# Shaping a minibinder against the ATP synthase epsilon chain

The target was the epsilon chain of ATP synthase, a small subunit of the enzyme's central stalk. Its binding site consisted mostly of beta strands, with a hydrophobic middle and polar edges.

Target sequence: MAATSALTVSVVAADKEVWSGQASIVIAKTTEGEIGILPGHEPMLALLAQGEIEVRITPLDGPKVSVSADNGFLSVENNNVAIVAALAELVS

Starting sequence of the 74-residue minibinder: SNETPEEERQKKIWHRALMKIINRFMKASPEIGALYQKYVEENREVFEGLSPAEQNVLYLSIFKTAYLEVKAAQ

The predicted pose of the binder on its target:
């Protein structure tokens, strides 16, 4: 386990913050395909795939988290992963 | 007013996240930035009738439109 590397993740919907924390990987579907983001990932900006998609997050401490998102964007820079969507909810 | 302190905090979090992404795109593509700003200005009256959460959805929709128009031209 690479304890010194982590992603800082923020997932926000138009009216609320859905999830934030540190993670080892974020998996999301973009208009150009599914992508897995690890610490050290190059800077990237992408549109999330059309329709409701699942964002999968593996937190450093805790169980895996899934977020349902619709109409959103993904930003990766300096281990910061930001997902902004019109609608998003935690999936139980 | 009709907002709690927590509701105001959540609006700030959303606004900061959205503006951060938009600003990165505007720096990476002046074409997307110019089109976004044009469409925001053209829709000024529509924004006046919206709640803050609805405004954030409209900002996102406008940005998506600008992004897709530029990408389609490539």
């Amino acid at each position: 386990m690479a304890a010194t590397s982590a992603l800082t993740v923020s997932v926000v919907a138009a009216d609320k913050e859905v999830w934030s924390g540190q993670a080892s990987i974020v998996i999301a579907k973009t208009t150009e395909g599914e992508i897995g983001i690890l610490p050290g990932h190059e800077p990237m900006l992408a549109l999330l795939a059309q329709g409701e998609i699942e964002v999968r997050i593996t937190p450093l401490d805790g169980p895996k988290v899934s977020v349902s998102a619709d109409n959103g964007f993904l930003s990766v820079e300096n281990n910061n992963v930001a997902i902004v969507a019109a609608l998003a909810e935690l999936v139980s | 007013s009709n907002e709690t302190p927590e509701e105001e905090r959540q609006k700030k979090i959303w606004h900061r996240a959205l503006m951060k992404i938009i600003n990165r795109f505007m720096k990476a593509s002046p074409e997307i930035g110019a089109l976004y700003q044009k469409y925001v200005e053209e829709n000024r009256e529509v924004f006046e009738g919206l709640s803050p959460a609805e405004q954030n959805v409209l900002y996102l929709s406008i940005f998506k439109t600008a992004y897709l128009e530029v990408k389609a031209a490539q």

All structures and binding outcomes described here were computed, not measured.

Binder helix 1 lay across target Val12, Val84 and Leu45, while helix 3 covered target Ala14, Phe73 and Leu47. Each variant was compared with the parent sequence, meaning the best design up to that point, and its mutations were carried forward only if it proved superior by the score.

## The two helices against the strands

The first variant combined A53S and L68A in helix 3. Binder Ala53 had rested against target Asp15, and Leu68 had grazed target Leu47. Computed binding went down. The variant could not be placed reliably on the target, so there were no contacts to explain the decline.

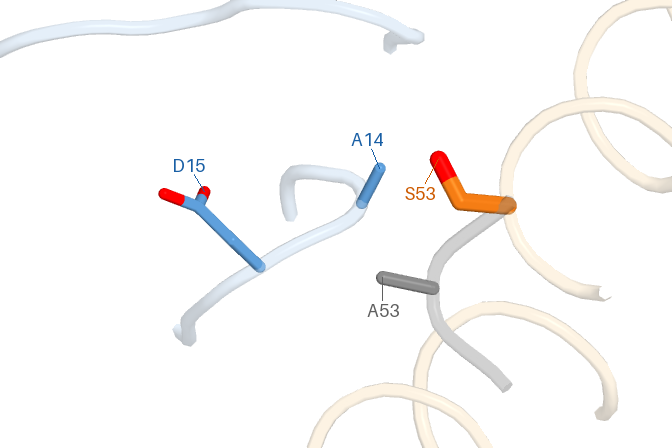
A53S beside target Ala14 and Asp15, with the old side chain in gray, the new one in orange and target residues in blue. Throughout, dashed lines are the polar contacts of just the one model drawn; some don't hold up in repeat predictions, and the text doesn't count them.

Next came A17L and F63L. Ala17 in helix 1 had scarcely reached target Val12 and Val84, while Phe63 in helix 3 lay against target Phe73. The modelled interaction got stronger, and this became the parent sequence. Leu17 packed against target Val12 and Ala82, and Leu63 still met Phe73. Filling space at position 17 may have helped, though neither mutation was tested alone.

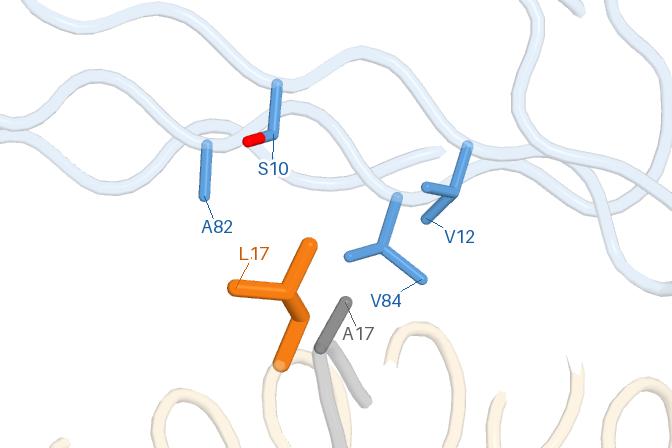
A17L among target Ser10, Val12, Ala82 and Val84.

K64Q replaced a helix 3 lysine that leaned on target Leu47 and Phe73 and hydrogen-bonded to Asn71. The mutation was predicted to be harmful. Glutamine kept all these contacts, which suggests that lysine's charge or longer chain contributed something more.

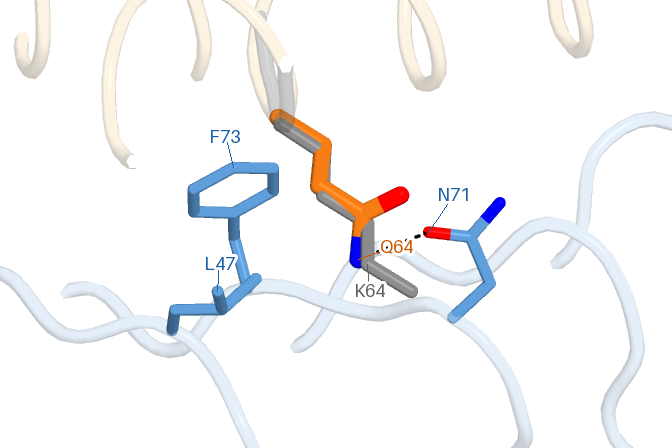
K64Q with target Leu47, Asn71 and Phe73.

W14F and I21Y both altered helix 1. Trp14 had covered target Val12, Ala13, Ala14, Val84 and Ala85, and Ile21 had touched target Phe73, Ser75 and Val84. Computed binding went down sharply. Phe14 instead met target Lys16 and Glu17, Tyr21 shifted toward target Ser10 and Ala82, and binder Arg24 lost its hydrogen bond to target Val76. Tyrosine may have been too bulky, although the two effects could not be separated.

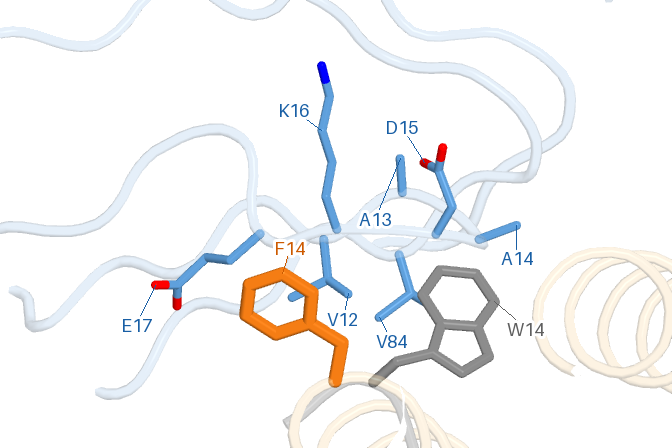
W14F near target Val12 through Glu17, and Val84.

L18M exchanged a helix 1 leucine that sat against target Val84. The variant was superior by the score and was carried forward. Methionine only brushed Val84, so the contacts did not explain the gain; its flexibility perhaps eased the fit.

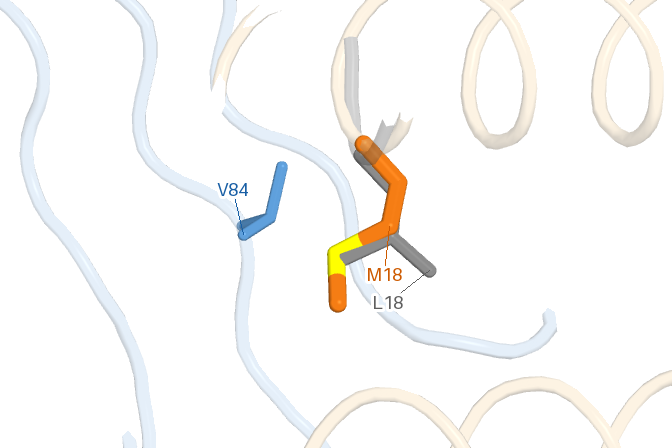
L18M next to target Val84.

## The edges of the site

E8R changed a helix 1 residue with no lasting target contact, and its partner N56T changed a helix 3 asparagine that touched target Ala14 and hydrogen-bonded to its backbone. The modelled interaction got much weaker. Thr56 kept the packing without the bond, and binder Arg9 lost its salt bridge to target Glu17. Threonine's poor fit to helices or the charge reversal beside Arg9 could have been responsible.

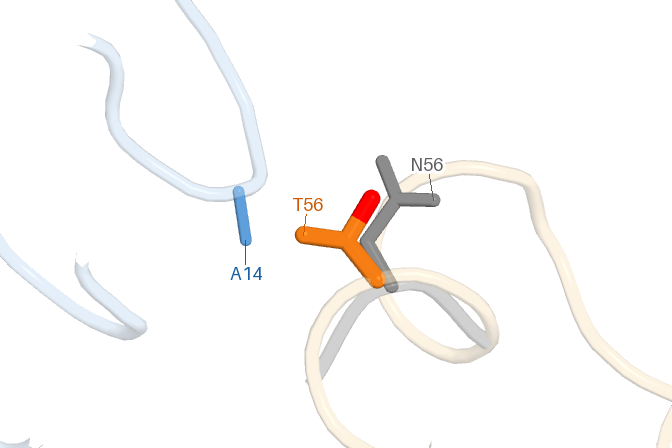
N56T next to target Ala14.

R24K shortened a helix 1 arginine that packed against target Leu45, formed a salt bridge with Glu77, and hydrogen-bonded to Ser75 and the backbones of Met44 and Val76. Computed binding went down. Lysine kept the salt bridge and the Ser75 bond but lost the backbone bonds, probably because its single amino group could not span as many partners as arginine's broad guanidinium group.

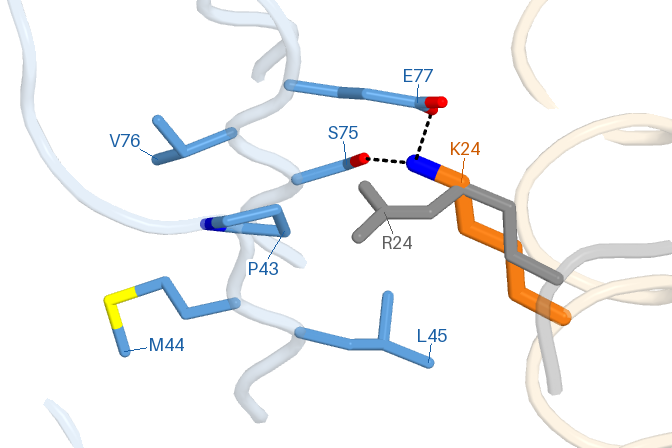
R24K with target Met44, Leu45, Ser75, Val76 and Glu77.

Late in helix 3, L68F enlarged a leucine that by then rested on target Leu47. This variant was inferior by the score. Phenylalanine still touched Leu47, but binder Lys64 no longer did, so the ring may have crowded its neighbor aside.

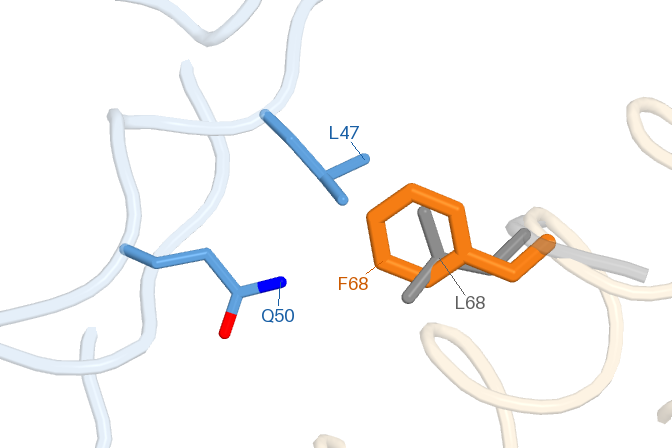
L68F near target Leu47 and Gln50.

V57Y put tyrosine where a helix 3 valine had met target Ala86. It was predicted to be very harmful. Tyrosine touched the same residue, leaving the cause unclear, though there may have been too little room for a ring.

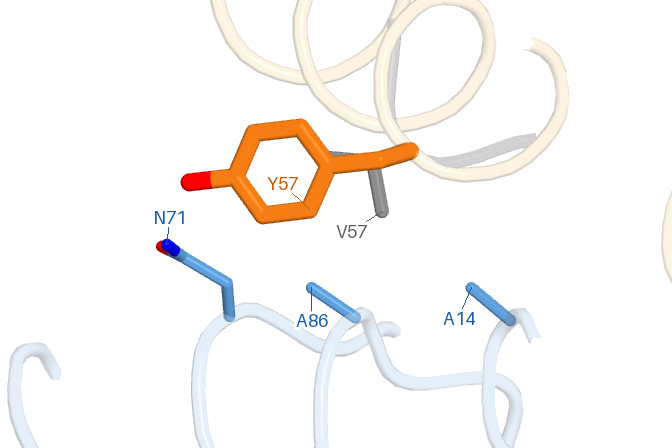
V57Y among target Ala14, Asn71 and Ala86.

I13Y and R24T were paired in helix 1. Ile13 had lightly touched target Val12 and Glu17, while Arg24 held its polar network around target Ser75 and Glu77. The modelled interaction got weaker. Tyr13 packed more closely and hydrogen-bonded to target Ser10, but Thr24 made none of arginine's bonds. That loss probably outweighed anything gained at position 13.

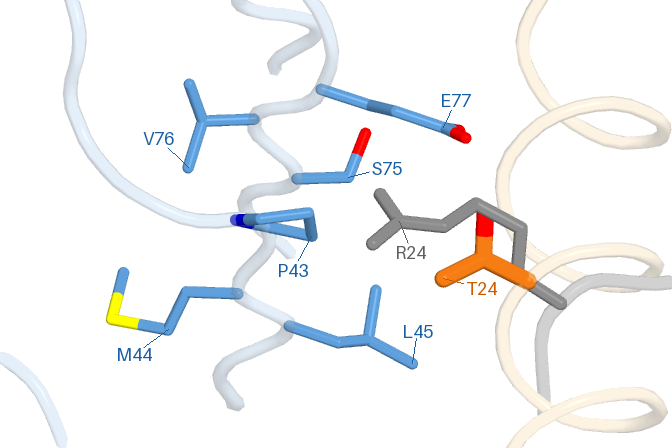
R24T with target Met44, Leu45, Ser75, Val76 and Glu77.

## Around target Phe73 and Val12

L63I swapped the helix 3 leucine on target Phe73 for its isomer. Computed binding went down steeply. Isoleucine still reached Phe73, while the distant salt bridge from binder Arg9 to target Glu17 disappeared. Local contacts offered no explanation, but branching closer to the backbone may have disturbed how the helices sat.

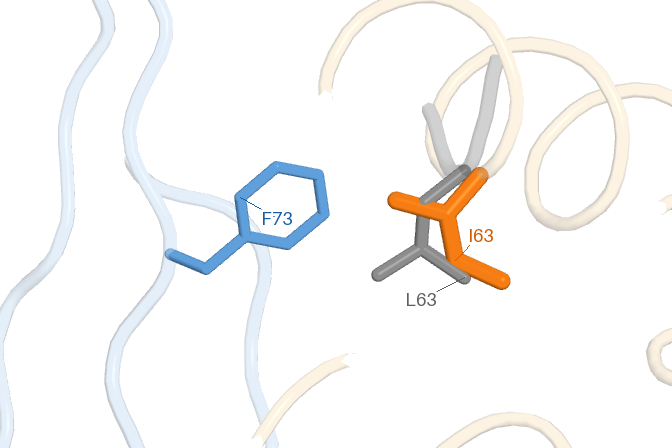
L63I against target Phe73.

L17K came with K64M. Leu17 had packed against target Val12 and Ala82, and Lys64 had engaged target Leu47, Asn71 and Phe73. The pair was far inferior by the score. Lys17 hydrogen-bonded to target Ser10 but left Ala82, while Met64 lost the Phe73 contact and the Asn71 bond. Placing a charge on a hydrophobic patch and removing lysine from position 64 may both have been costly.

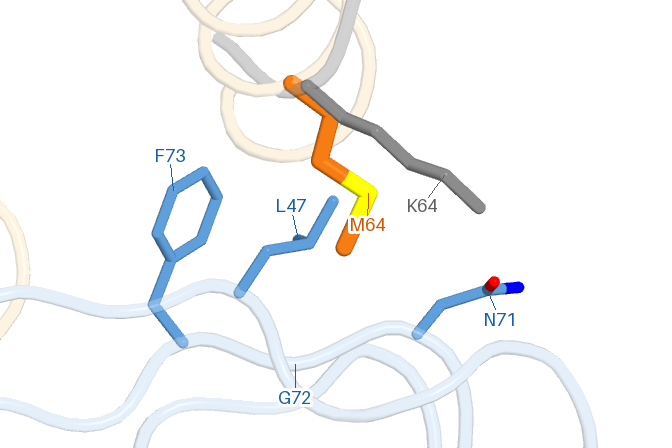
K64M with target Leu47, Asn71, Gly72 and Phe73.

W14A removed the large helix 1 ring that covered target Val12, Ala13, Ala14, Val84 and Ala85. Computed binding went up, and the mutation joined the parent sequence. The new alanine touched target Val12 and Lys16. Binder Leu17, Ile21 and Phe25 gained contacts with target Val84, Ala82 and Ala46, respectively, although Ile21 left target Phe73 and the Arg9 salt bridge was lost. Removing bulk plausibly let the helix settle better against the strands.

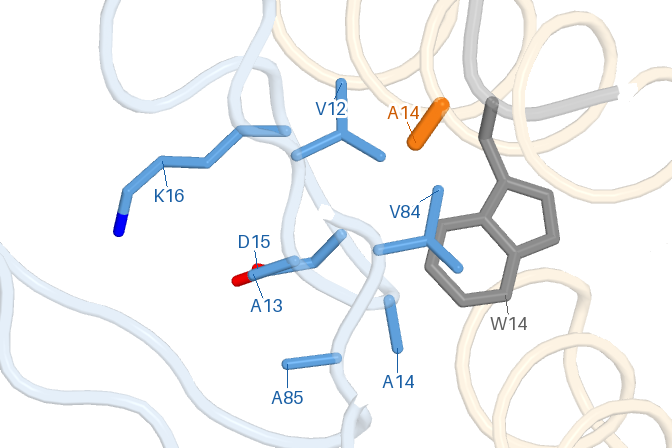
W14A near target Val12 through Lys16, Val84 and Ala85.

## Along the contact faces of both helices

N56L and L68I changed the helix 3 asparagine bonded to the backbone of target Ala14 and the leucine on target Leu47. Together they were predicted to be harmless, but brought no gain and were not kept. Both new side chains packed against the same partners. The hydrogen bond vanished, suggesting that it was dispensable or that other packing compensated.

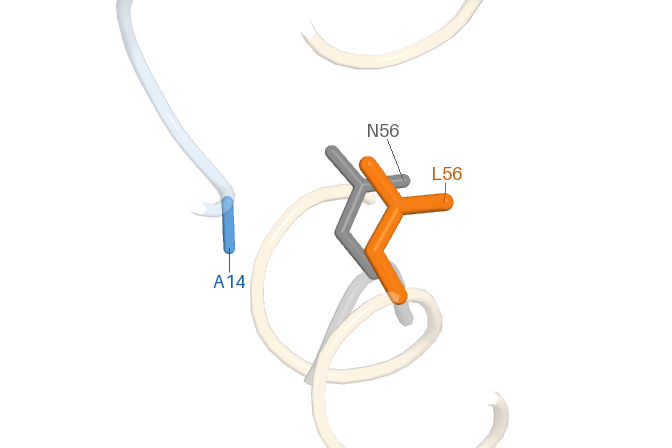
N56L next to target Ala14.

I21V was combined with Y67K. Ile21 had contacted target Ser75, Ala82 and Val84, and Tyr67 in helix 3 had lain on target Leu47. Computed binding stayed about level, so the parent sequence stood. Val21 gave up Ala82, binder Leu17 lost target Ala82 and Val84, and Lys67 still reached Leu47. The mutations could have been individually neutral or could have offset each other.

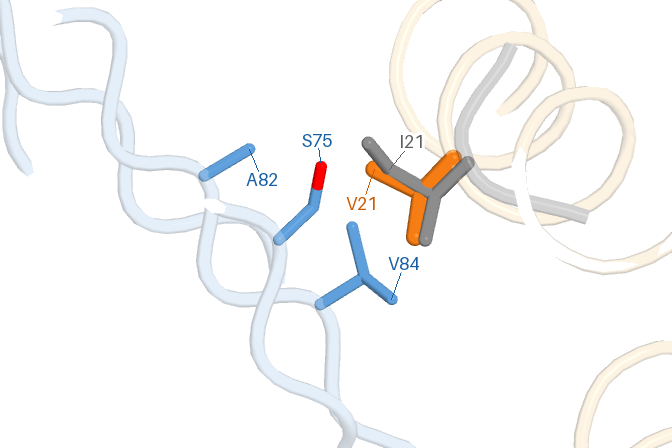
I21V with target Ser75, Ala82 and Val84.

A28K lengthened a helix 1 alanine that just skimmed target Leu45. The modelled interaction was essentially unchanged, and alanine stayed. Lysine did pack against Leu45, but restraining a flexible chain may have cost as much as the contact returned.

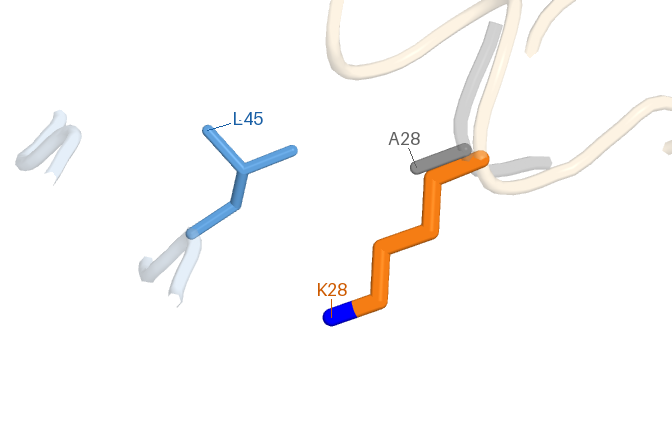
A28K beside target Leu45.

Another variant joined K11R to I21V. Lys11 in helix 1 had rested on target Asp15, and Ile21 still touched target Ser75, Ala82 and Val84. The combination was predicted to be helpful and became the parent sequence. Arg11 added a backbone-to-backbone hydrogen bond with Asp15, and Val21 retained Ser75 and Val84. Binder Ile13 and Leu17 gained packing against target Glu17 and Ser10, respectively. This suggested a small shift of the helix, which neither mutation could claim alone.

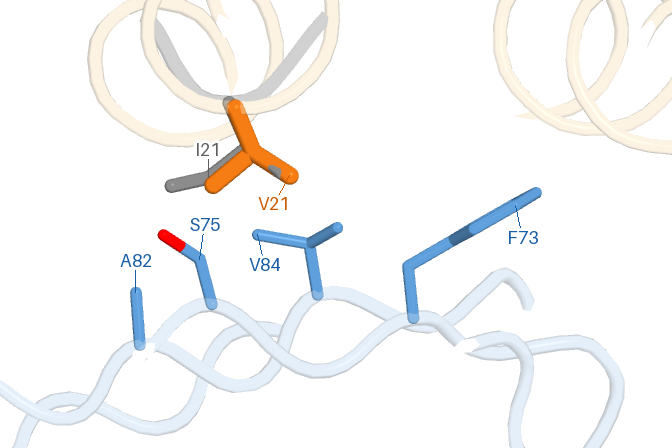
I21V among target Phe73, Ser75, Ala82 and Val84.

M18I was paired with S61D. Met18 had brushed target Ala13, Ala14 and Val84, whereas Ser61 in helix 3 had no consistent target partner. The variant was about equal by the score and was set aside. Ile18 packed against target Val12 and Val84, and Asp61 hydrogen-bonded to target Asn71 as binder Lys64 ceased to. One bond may simply have replaced another.

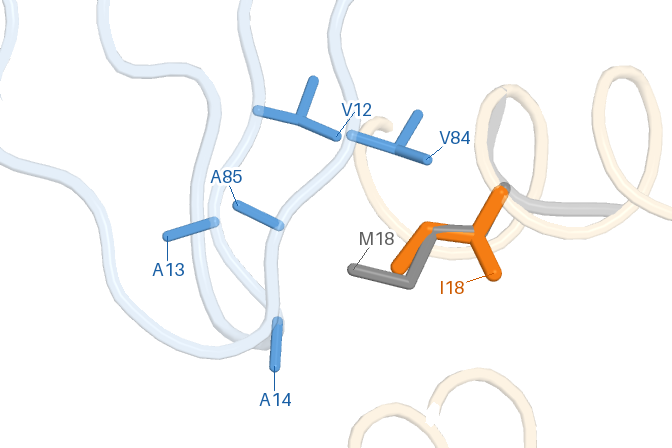
M18I near target Val12, Ala13, Ala14, Val84 and Ala85.

## The whole interface

The best design carried K11R, W14A, A17L, L18M, I21V and F63L. It was far superior to the start by the score, and its interface was predicted with confidence.

Final sequence: SNETPEEERQRKIAHRLMMKVINRFMKASPEIGALYQKYVEENREVFEGLSPAEQNVLYLSILKTAYLEVKAAQ

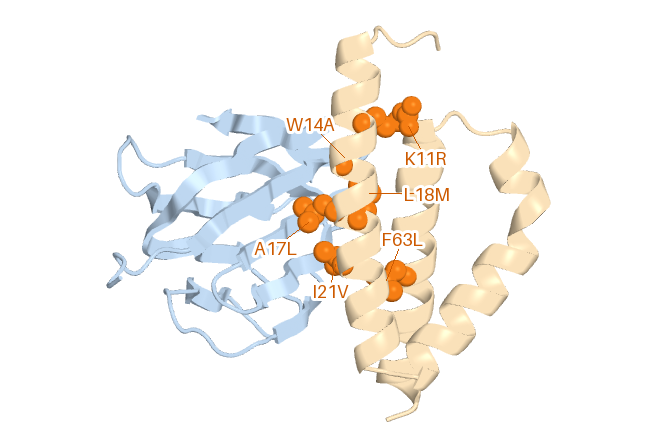
The final complex, with the target in pale blue, the binder in pale orange and side chains that differ from the start as orange spheres.

On binder helix 1, the predictions favored moderate hydrophobic packing over target Val12 and Val84: alanine at 14, leucine at 17, methionine at 18 and a compact valine or isoleucine at 21. Binder Phe25 covered target Leu45 and Phe73. Polar contacts flanked this patch, with binder Gln10 and Arg11 bonding to the target backbone at Glu17 and Asp15, and binder Arg24 spanning target Ser75, Val76 and Glu77.

On helix 3, they favored leucine at 63, alongside Leu60 on target Phe73, with valine at 57, lysine at 64 and an aliphatic side chain at 68. The clearest changes to avoid were aromatic rings at 57 or 68, isoleucine at 63, a shorter side chain at 24 and loss of lysine at 64. Lysine at 17, tyrosine at 21 and threonine at 56 also looked unfavorable in the predictions, though only on the evidence of paired mutations.